The starting design is a 64-residue minibinder that lays two helices against the murein DD-endopeptidase MepS/murein LD-carboxypeptidase from Yersiniaceae.

Target: MLKIFTPLIFVLTSLSATSVTASTSTKQDFFNLPLLGENAPGKSEHRDDMQRLKKILNHYDEWEGVRYKLGGNSRKGIDCSAYMQRIFEDEFSYSLPRTAHEQIKLGSRIAKNELNTGDLVFFKISSQKHHVGVYIGNGKFVHASSKVGITVSELNNQYWKTKYDQARRINHAEA

Starting design: QQSNLSPSEREYQQELQAFLDRQAEKRGGPNGMTWEQIMAAQAEAEMAADLLDLLFDDDDDQQY

All structures and binding changes here are computed, and none has been checked by experiment.

The binder's first helix sets Y12, L16 and F19 along a hydrophobic patch of target M50, L53, L57 and Y60. Its second puts W35, M39 and Q42 on the strand around target V152, then E46 and D50 against target Y159.

## Step 1: F19L/Q42I

Problem: True or false: relative to the start, F19L/Q42I is predicted to favor binding.

Solution: False; predicted binding is far weaker. F19 rested on target L57, Y60 and V152, and Q42 hydrogen-bonded to target T151. The variant cannot be placed reliably, and either substitution could be responsible.

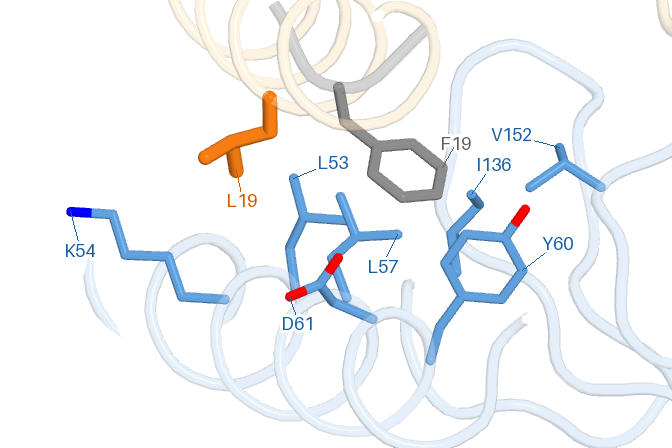
F19L near target L57, Y60 and V152, with the old side chain gray, the new one orange and target residues blue. Here and below, any dashes link polar atoms that lie close in one sampled model; the text goes by what most predictions agree on, which may be fewer bonds.

## Step 2: S8D/Y12F

Problem: If the starting design acquires S8D/Y12F, which way does predicted binding move?

Solution: Upward, and both carry forward. D8 gains a salt bridge to target R47. F12 gives up hydrogen bonds to target T117 and I136 but stays against target D49, M50 and L53 and adds G137, suggesting the hydroxyl is dispensable.

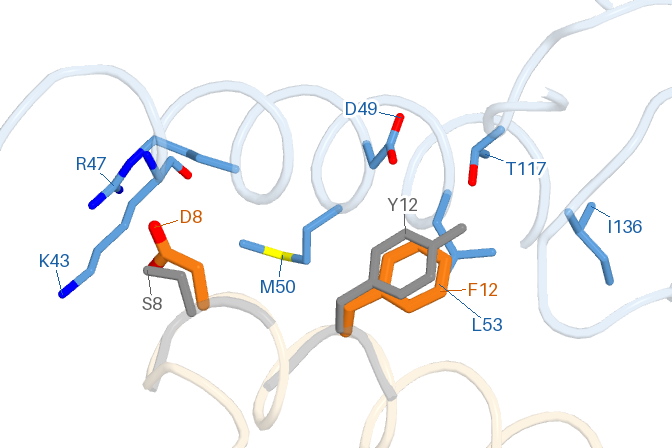
S8D/Y12F near target R47, M50, L53 and T117.

## Step 3: W35F/Q62D/Q63E

Problem: What consequence does W35F/Q62D/Q63E have for modelled binding?

Solution: Essentially none, so it is not kept. F35 retains target V152 but loses target K140 and a hydrogen bond to target E154. The new acids only graze the surface.

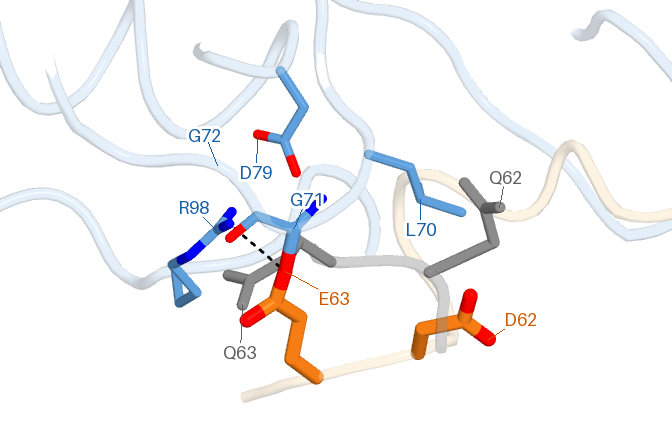
Q62D/Q63E near target L70 and R98, with the old binder overlaid on the new pose.

## Step 4: K26V/Q63D

Problem: Is predicted binding diminished in the K26V/Q63D variant?

Solution: No, it is about level, and the pair is set aside. Valine removes a salt bridge to target E64, while D63 makes only glancing contacts. That bridge appears nonessential.

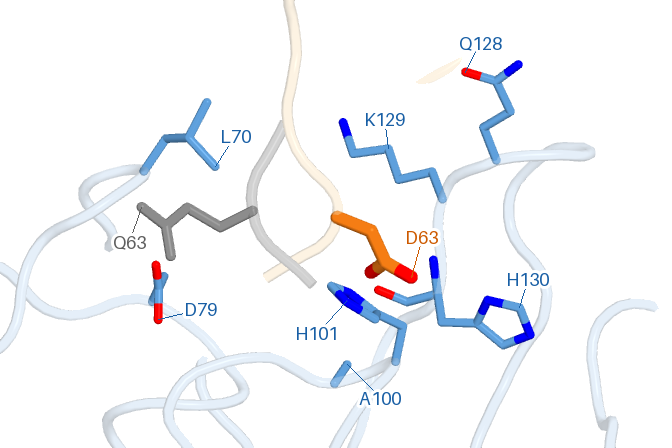
Q63D near target A100, H101 and H130.

## Step 5: E11L/E15Y

Problem: Does E11L/E15Y impair computed binding?

Solution: No, the prediction improves, and both are kept. L11 loses a salt bridge to target K54. Y15 spreads across target M50, L53, K54 and L57, where glutamate reached only L53 and K54. The ring's wider coverage plausibly explains the gain.

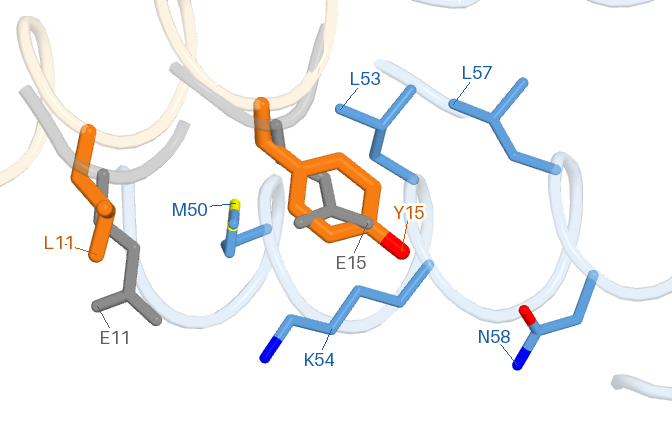
E11L/E15Y near target M50, L53, K54 and L57.

## Step 6: Q23L/A45R

Problem: True or false: relative to the best design so far, Q23L/A45R is expected to favor binding.

Solution: True, and both carry forward. L23 stays on target Y60 without glutamine's hydrogen bond to target D61, and R45 now brushes target K147 and V148. Leucine may suit its aromatic neighbor better, but neither substitution is tested alone.

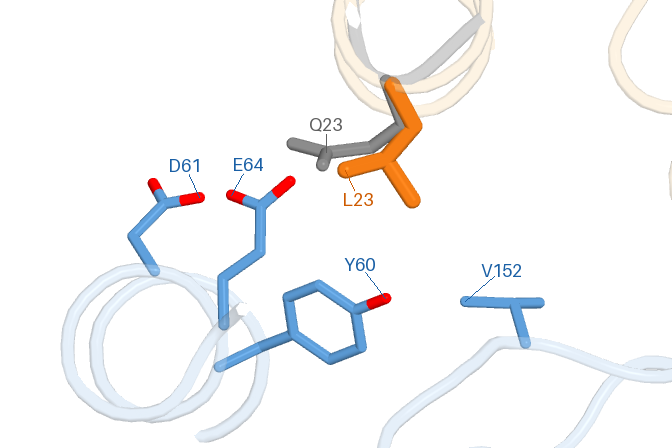
Q23L near target Y60 and D61.

## Step 7: W35F/E36S/Q63D

Problem: Suppose this design acquires W35F/E36S/Q63D. Where does predicted binding go?

Solution: Downward, so all three are dropped. W35 by now hydrogen-bonds to the backbone of target V152. Phenylalanine has no ring NH to donate and rests on target K140 instead. Positions 36 and 63 have no firm contacts before or after.

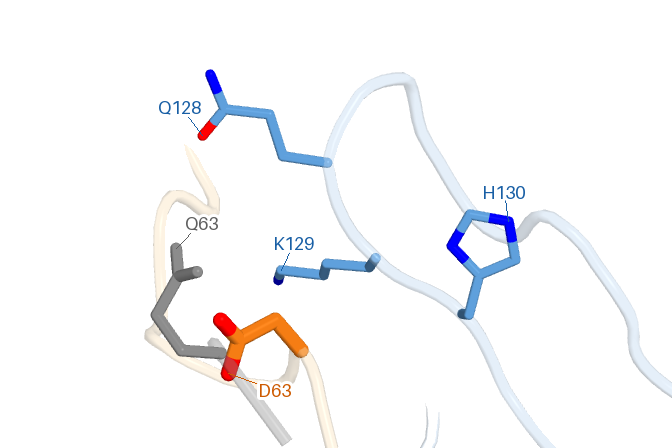
Q63D near target Q128, K129 and H130.

## Step 8: W35F/Q62E

Problem: What does W35F/Q62E do to binding?

Solution: Modelled binding weakens, and neither is kept. F35 again trades target V152 for K140, while position 62 loses only faint contacts. The repetition points toward the missing tryptophan.

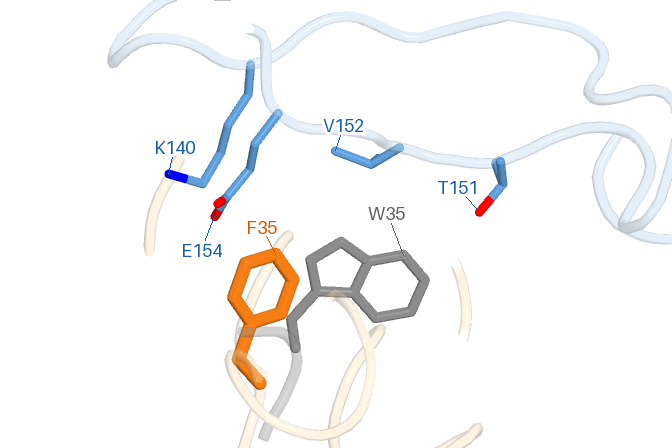
W35F near target K140 and V152.

## Step 9: R27Q/M39A

Problem: Is computed binding diminished with R27Q/M39A?

Solution: No, it is about the same, and the pair is not adopted. Q27 loses hydrogen bonds to target Y60, I150 and T151, and A39 surrenders most of methionine's packing around target V152. The contacts do not explain this tolerance.

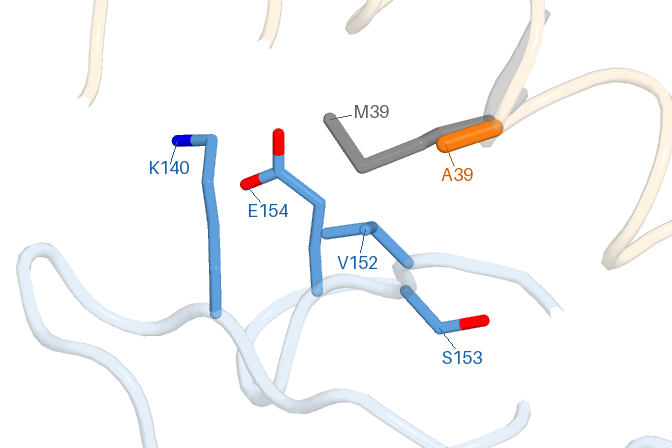
M39A near target K140, V152, S153 and E154.

## Step 10: L11T/Q42Y

Problem: Does L11T/Q42Y impair predicted binding?

Solution: Yes, and it is discarded. Y42 keeps target V148 but loses the hydrogen bond to target T151, and the binder shifts, perhaps to accommodate the ring. Position 11 remains marginal.

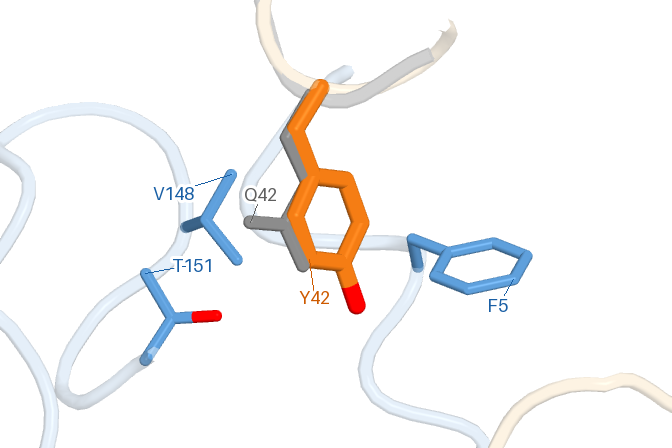
Q42Y near target V148 and T151, with the old binder overlaid on the new pose.

## Step 11: Q13I/R22M

Problem: True or false: Q13I/R22M is predicted to favor binding.

Solution: False; predicted binding falls, so neither stays. Isoleucine cannot replace Q13's hydrogen bond to target N138, and R27 loses its bond to target T151. Position 22 has no stable contact either way, making Q13I the likelier cause.

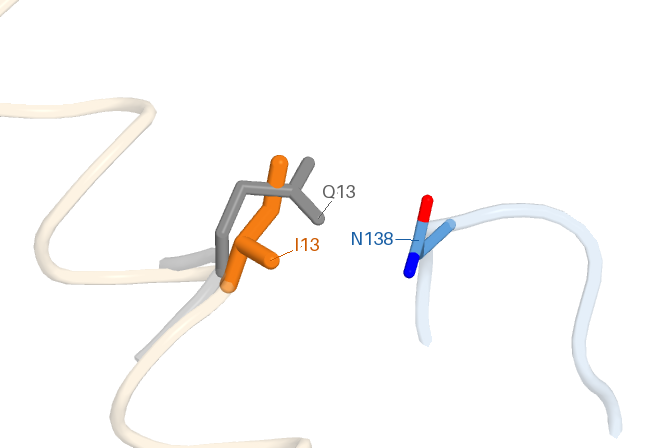
Q13I near target N138, with the old binder overlaid on the new pose.

## Step 12: W35F/D61E

Problem: If the best design so far acquires W35F/D61E, which way does modelled binding move?

Solution: Downward, and the pair is dropped. Binder position 61 skims target L70 before and after. F35 touches both target K140 and V152, suggesting that packing cannot replace tryptophan's hydrogen bond to the target backbone.

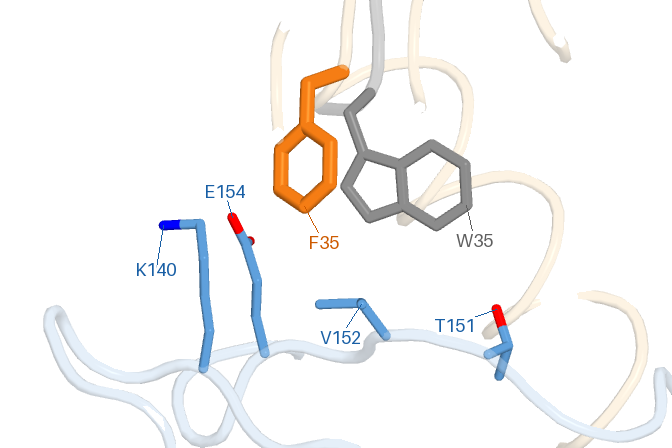
W35F near target K140, V152 and E154.

## Step 13: Y15L/R27Q

Problem: What consequence does Y15L/R27Q have for binding?

Solution: Predicted binding weakens, so neither is kept. L15 no longer reaches target L57, and Q27 loses arginine's hydrogen bonds. Since R27Q was tolerated in step 9, the lost ring is the stronger suspect.

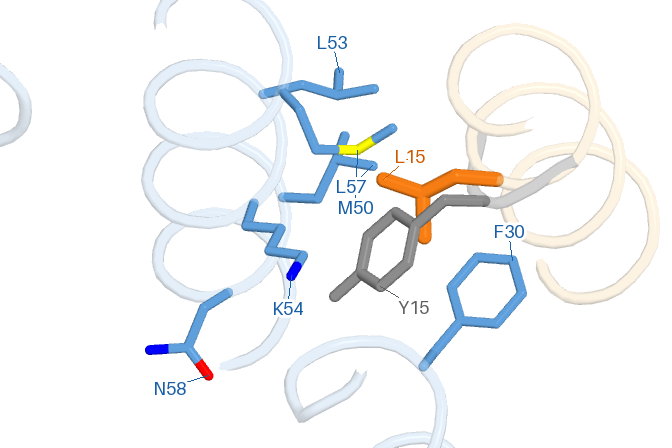
Y15L near target M50, L53, K54 and L57.

## Step 14: F12L/M39Q

Problem: Is modelled binding diminished in the F12L/M39Q variant?

Solution: Yes, and it is set aside. L12 swaps target G137 for T117, and the binder moves. Q39 hydrogen-bonds to the backbone of target V152 as W35 loses that bond, and L16 leaves target L53. Either substitution could drive the rearrangement.

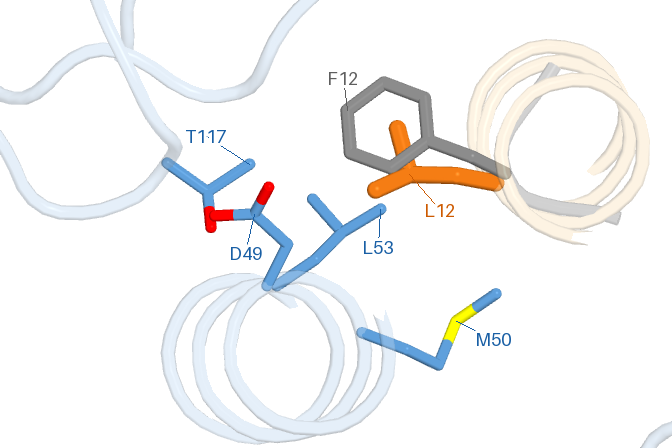
F12L near target M50, L53 and T117, with the old binder overlaid on the new pose.

## Step 15: Q13E/L16K

Problem: Does Q13E/L16K impair computed binding?

Solution: Yes, severely, and it is discarded. Q13 bonded to target N138 and L16 lay on target L53, but the variant finds no dependable pose. Burying a lysine's charge would plausibly be costly, though Q13E may contribute.

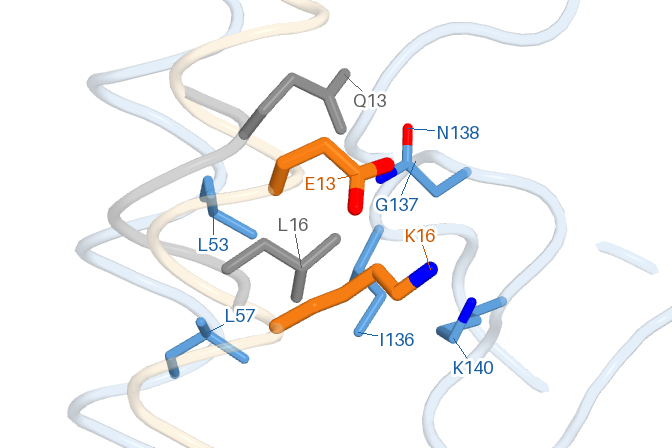
Q13E/L16K near target L53 and N138, with the variant overlaid on the earlier pose.

## Step 16: D8E/D59H

Problem: True or false: D8E/D59H is expected to favor binding.

Solution: False; the prediction hardly moves, and neither is adopted. E8 loses the salt bridge to target R47, and H59 merely grazes target K129. That particular bridge seems optional.

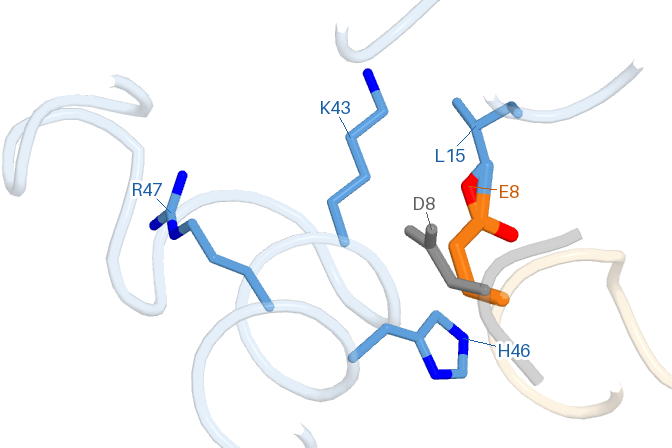
D8E near target H46 and R47.

## Step 17: F12L/Q42M

Problem: With F12L/Q42M added, where does predicted binding go?

Solution: Sharply downward, so both are dropped. L12 loses target G137, while M42 stays against target V148 and T151 without the hydrogen bond. These modest changes do not fully explain so large a fall.

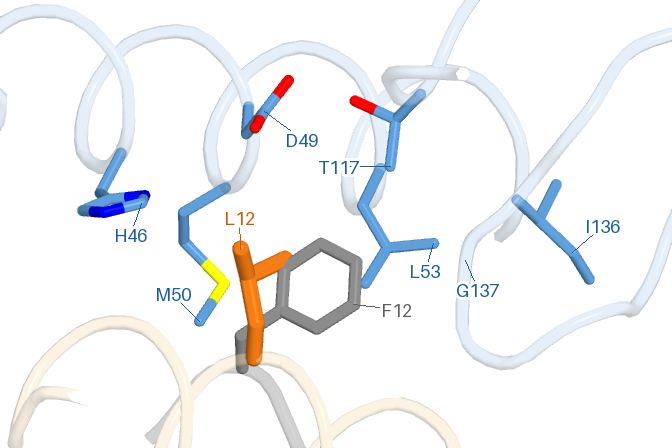
F12L near target M50, L53 and G137.

## Step 18: L11E/A49G/Q63D

Problem: What does L11E/A49G/Q63D do to binding?

Solution: Modelled binding strengthens, and all three are kept. The restored E11 sits more firmly on target M50, and D8 regains target H46. G49 eases off target K147, and D63 has no lasting contact. No single cause stands out, but the reversal supports Y15 as the source of step 5's gain.

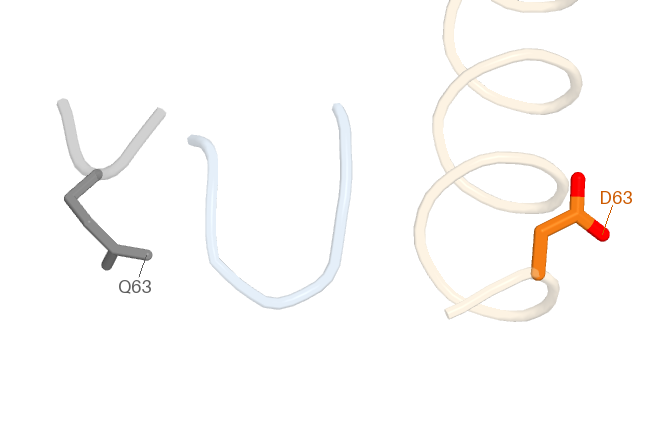
Q63D, with the old binder overlaid on the new pose and no target residue near enough to draw.

## Step 19: D8K/L20F

Problem: Is predicted binding diminished with D8K/L20F?

Solution: Yes, greatly, and neither is kept. K8 brings a like charge near target K43. F20 retains target K140 and V152, but W35 loses its bond to the target backbone. Repulsion and crowding may both contribute.

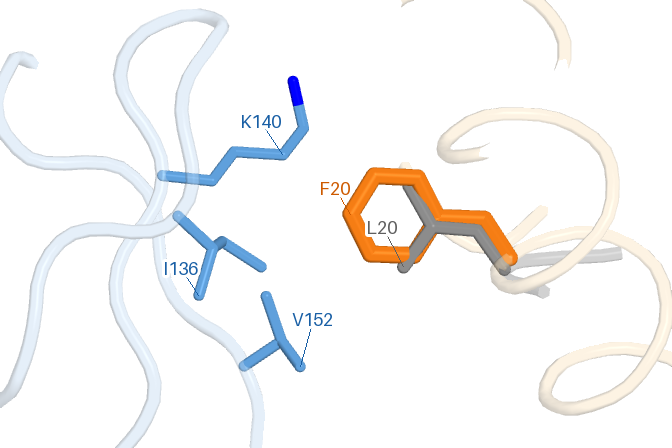
L20F near target I136, K140 and V152.

## What the target wants

The best design overall comes from step 18. It carries S8D/Y12F/E15Y/Q23L/A45R/A49G/Q63D and is predicted to bind far better than the start, with a confidently modelled interface.

Final design: QQSNLSPDEREFQQYLQAFLDRLAEKRGGPNGMTWEQIMAAQAEREMAGDLLDLLFDDDDDQDY

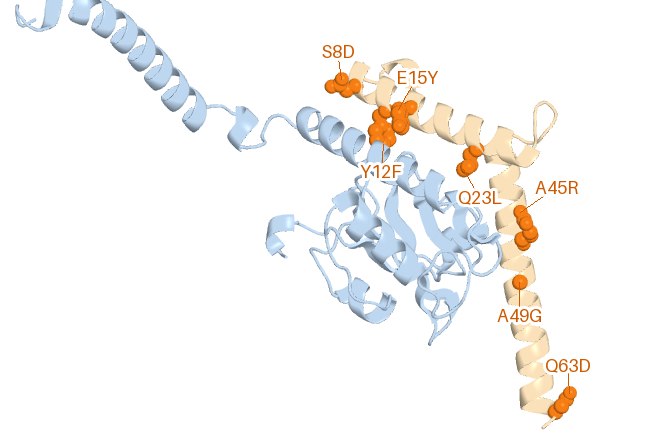
The final complex, with the target pale blue, the binder pale orange and side chains that differ from the start as orange spheres.

On the binder's first helix, the predictions favor aromatic rings at 12, 15 and 19 and leucines at 16, 20 and 23, covering target M50, L53, L57, Y60 and V152. Beside them, they favor an acid at 8, near the target's basic K43 and R47, and glutamine at 13 for target N138.

On the second helix, they favor side chains that both pack and hydrogen-bond: W35 to the backbone of target V152, and Q42 to target T151. Binder E46 and D50 hold the region around target Y159 but were never varied.

The predictions argue against lysine at binder positions 8 or 16, shrinking the aromatics to leucine, enlarging L20, and replacing Q13 or Q42, although all of this is inferred from combined substitutions. Context matters too: W35F is tolerated early, but accompanies weaker predicted binding every time once the tryptophan bonds to the target's backbone.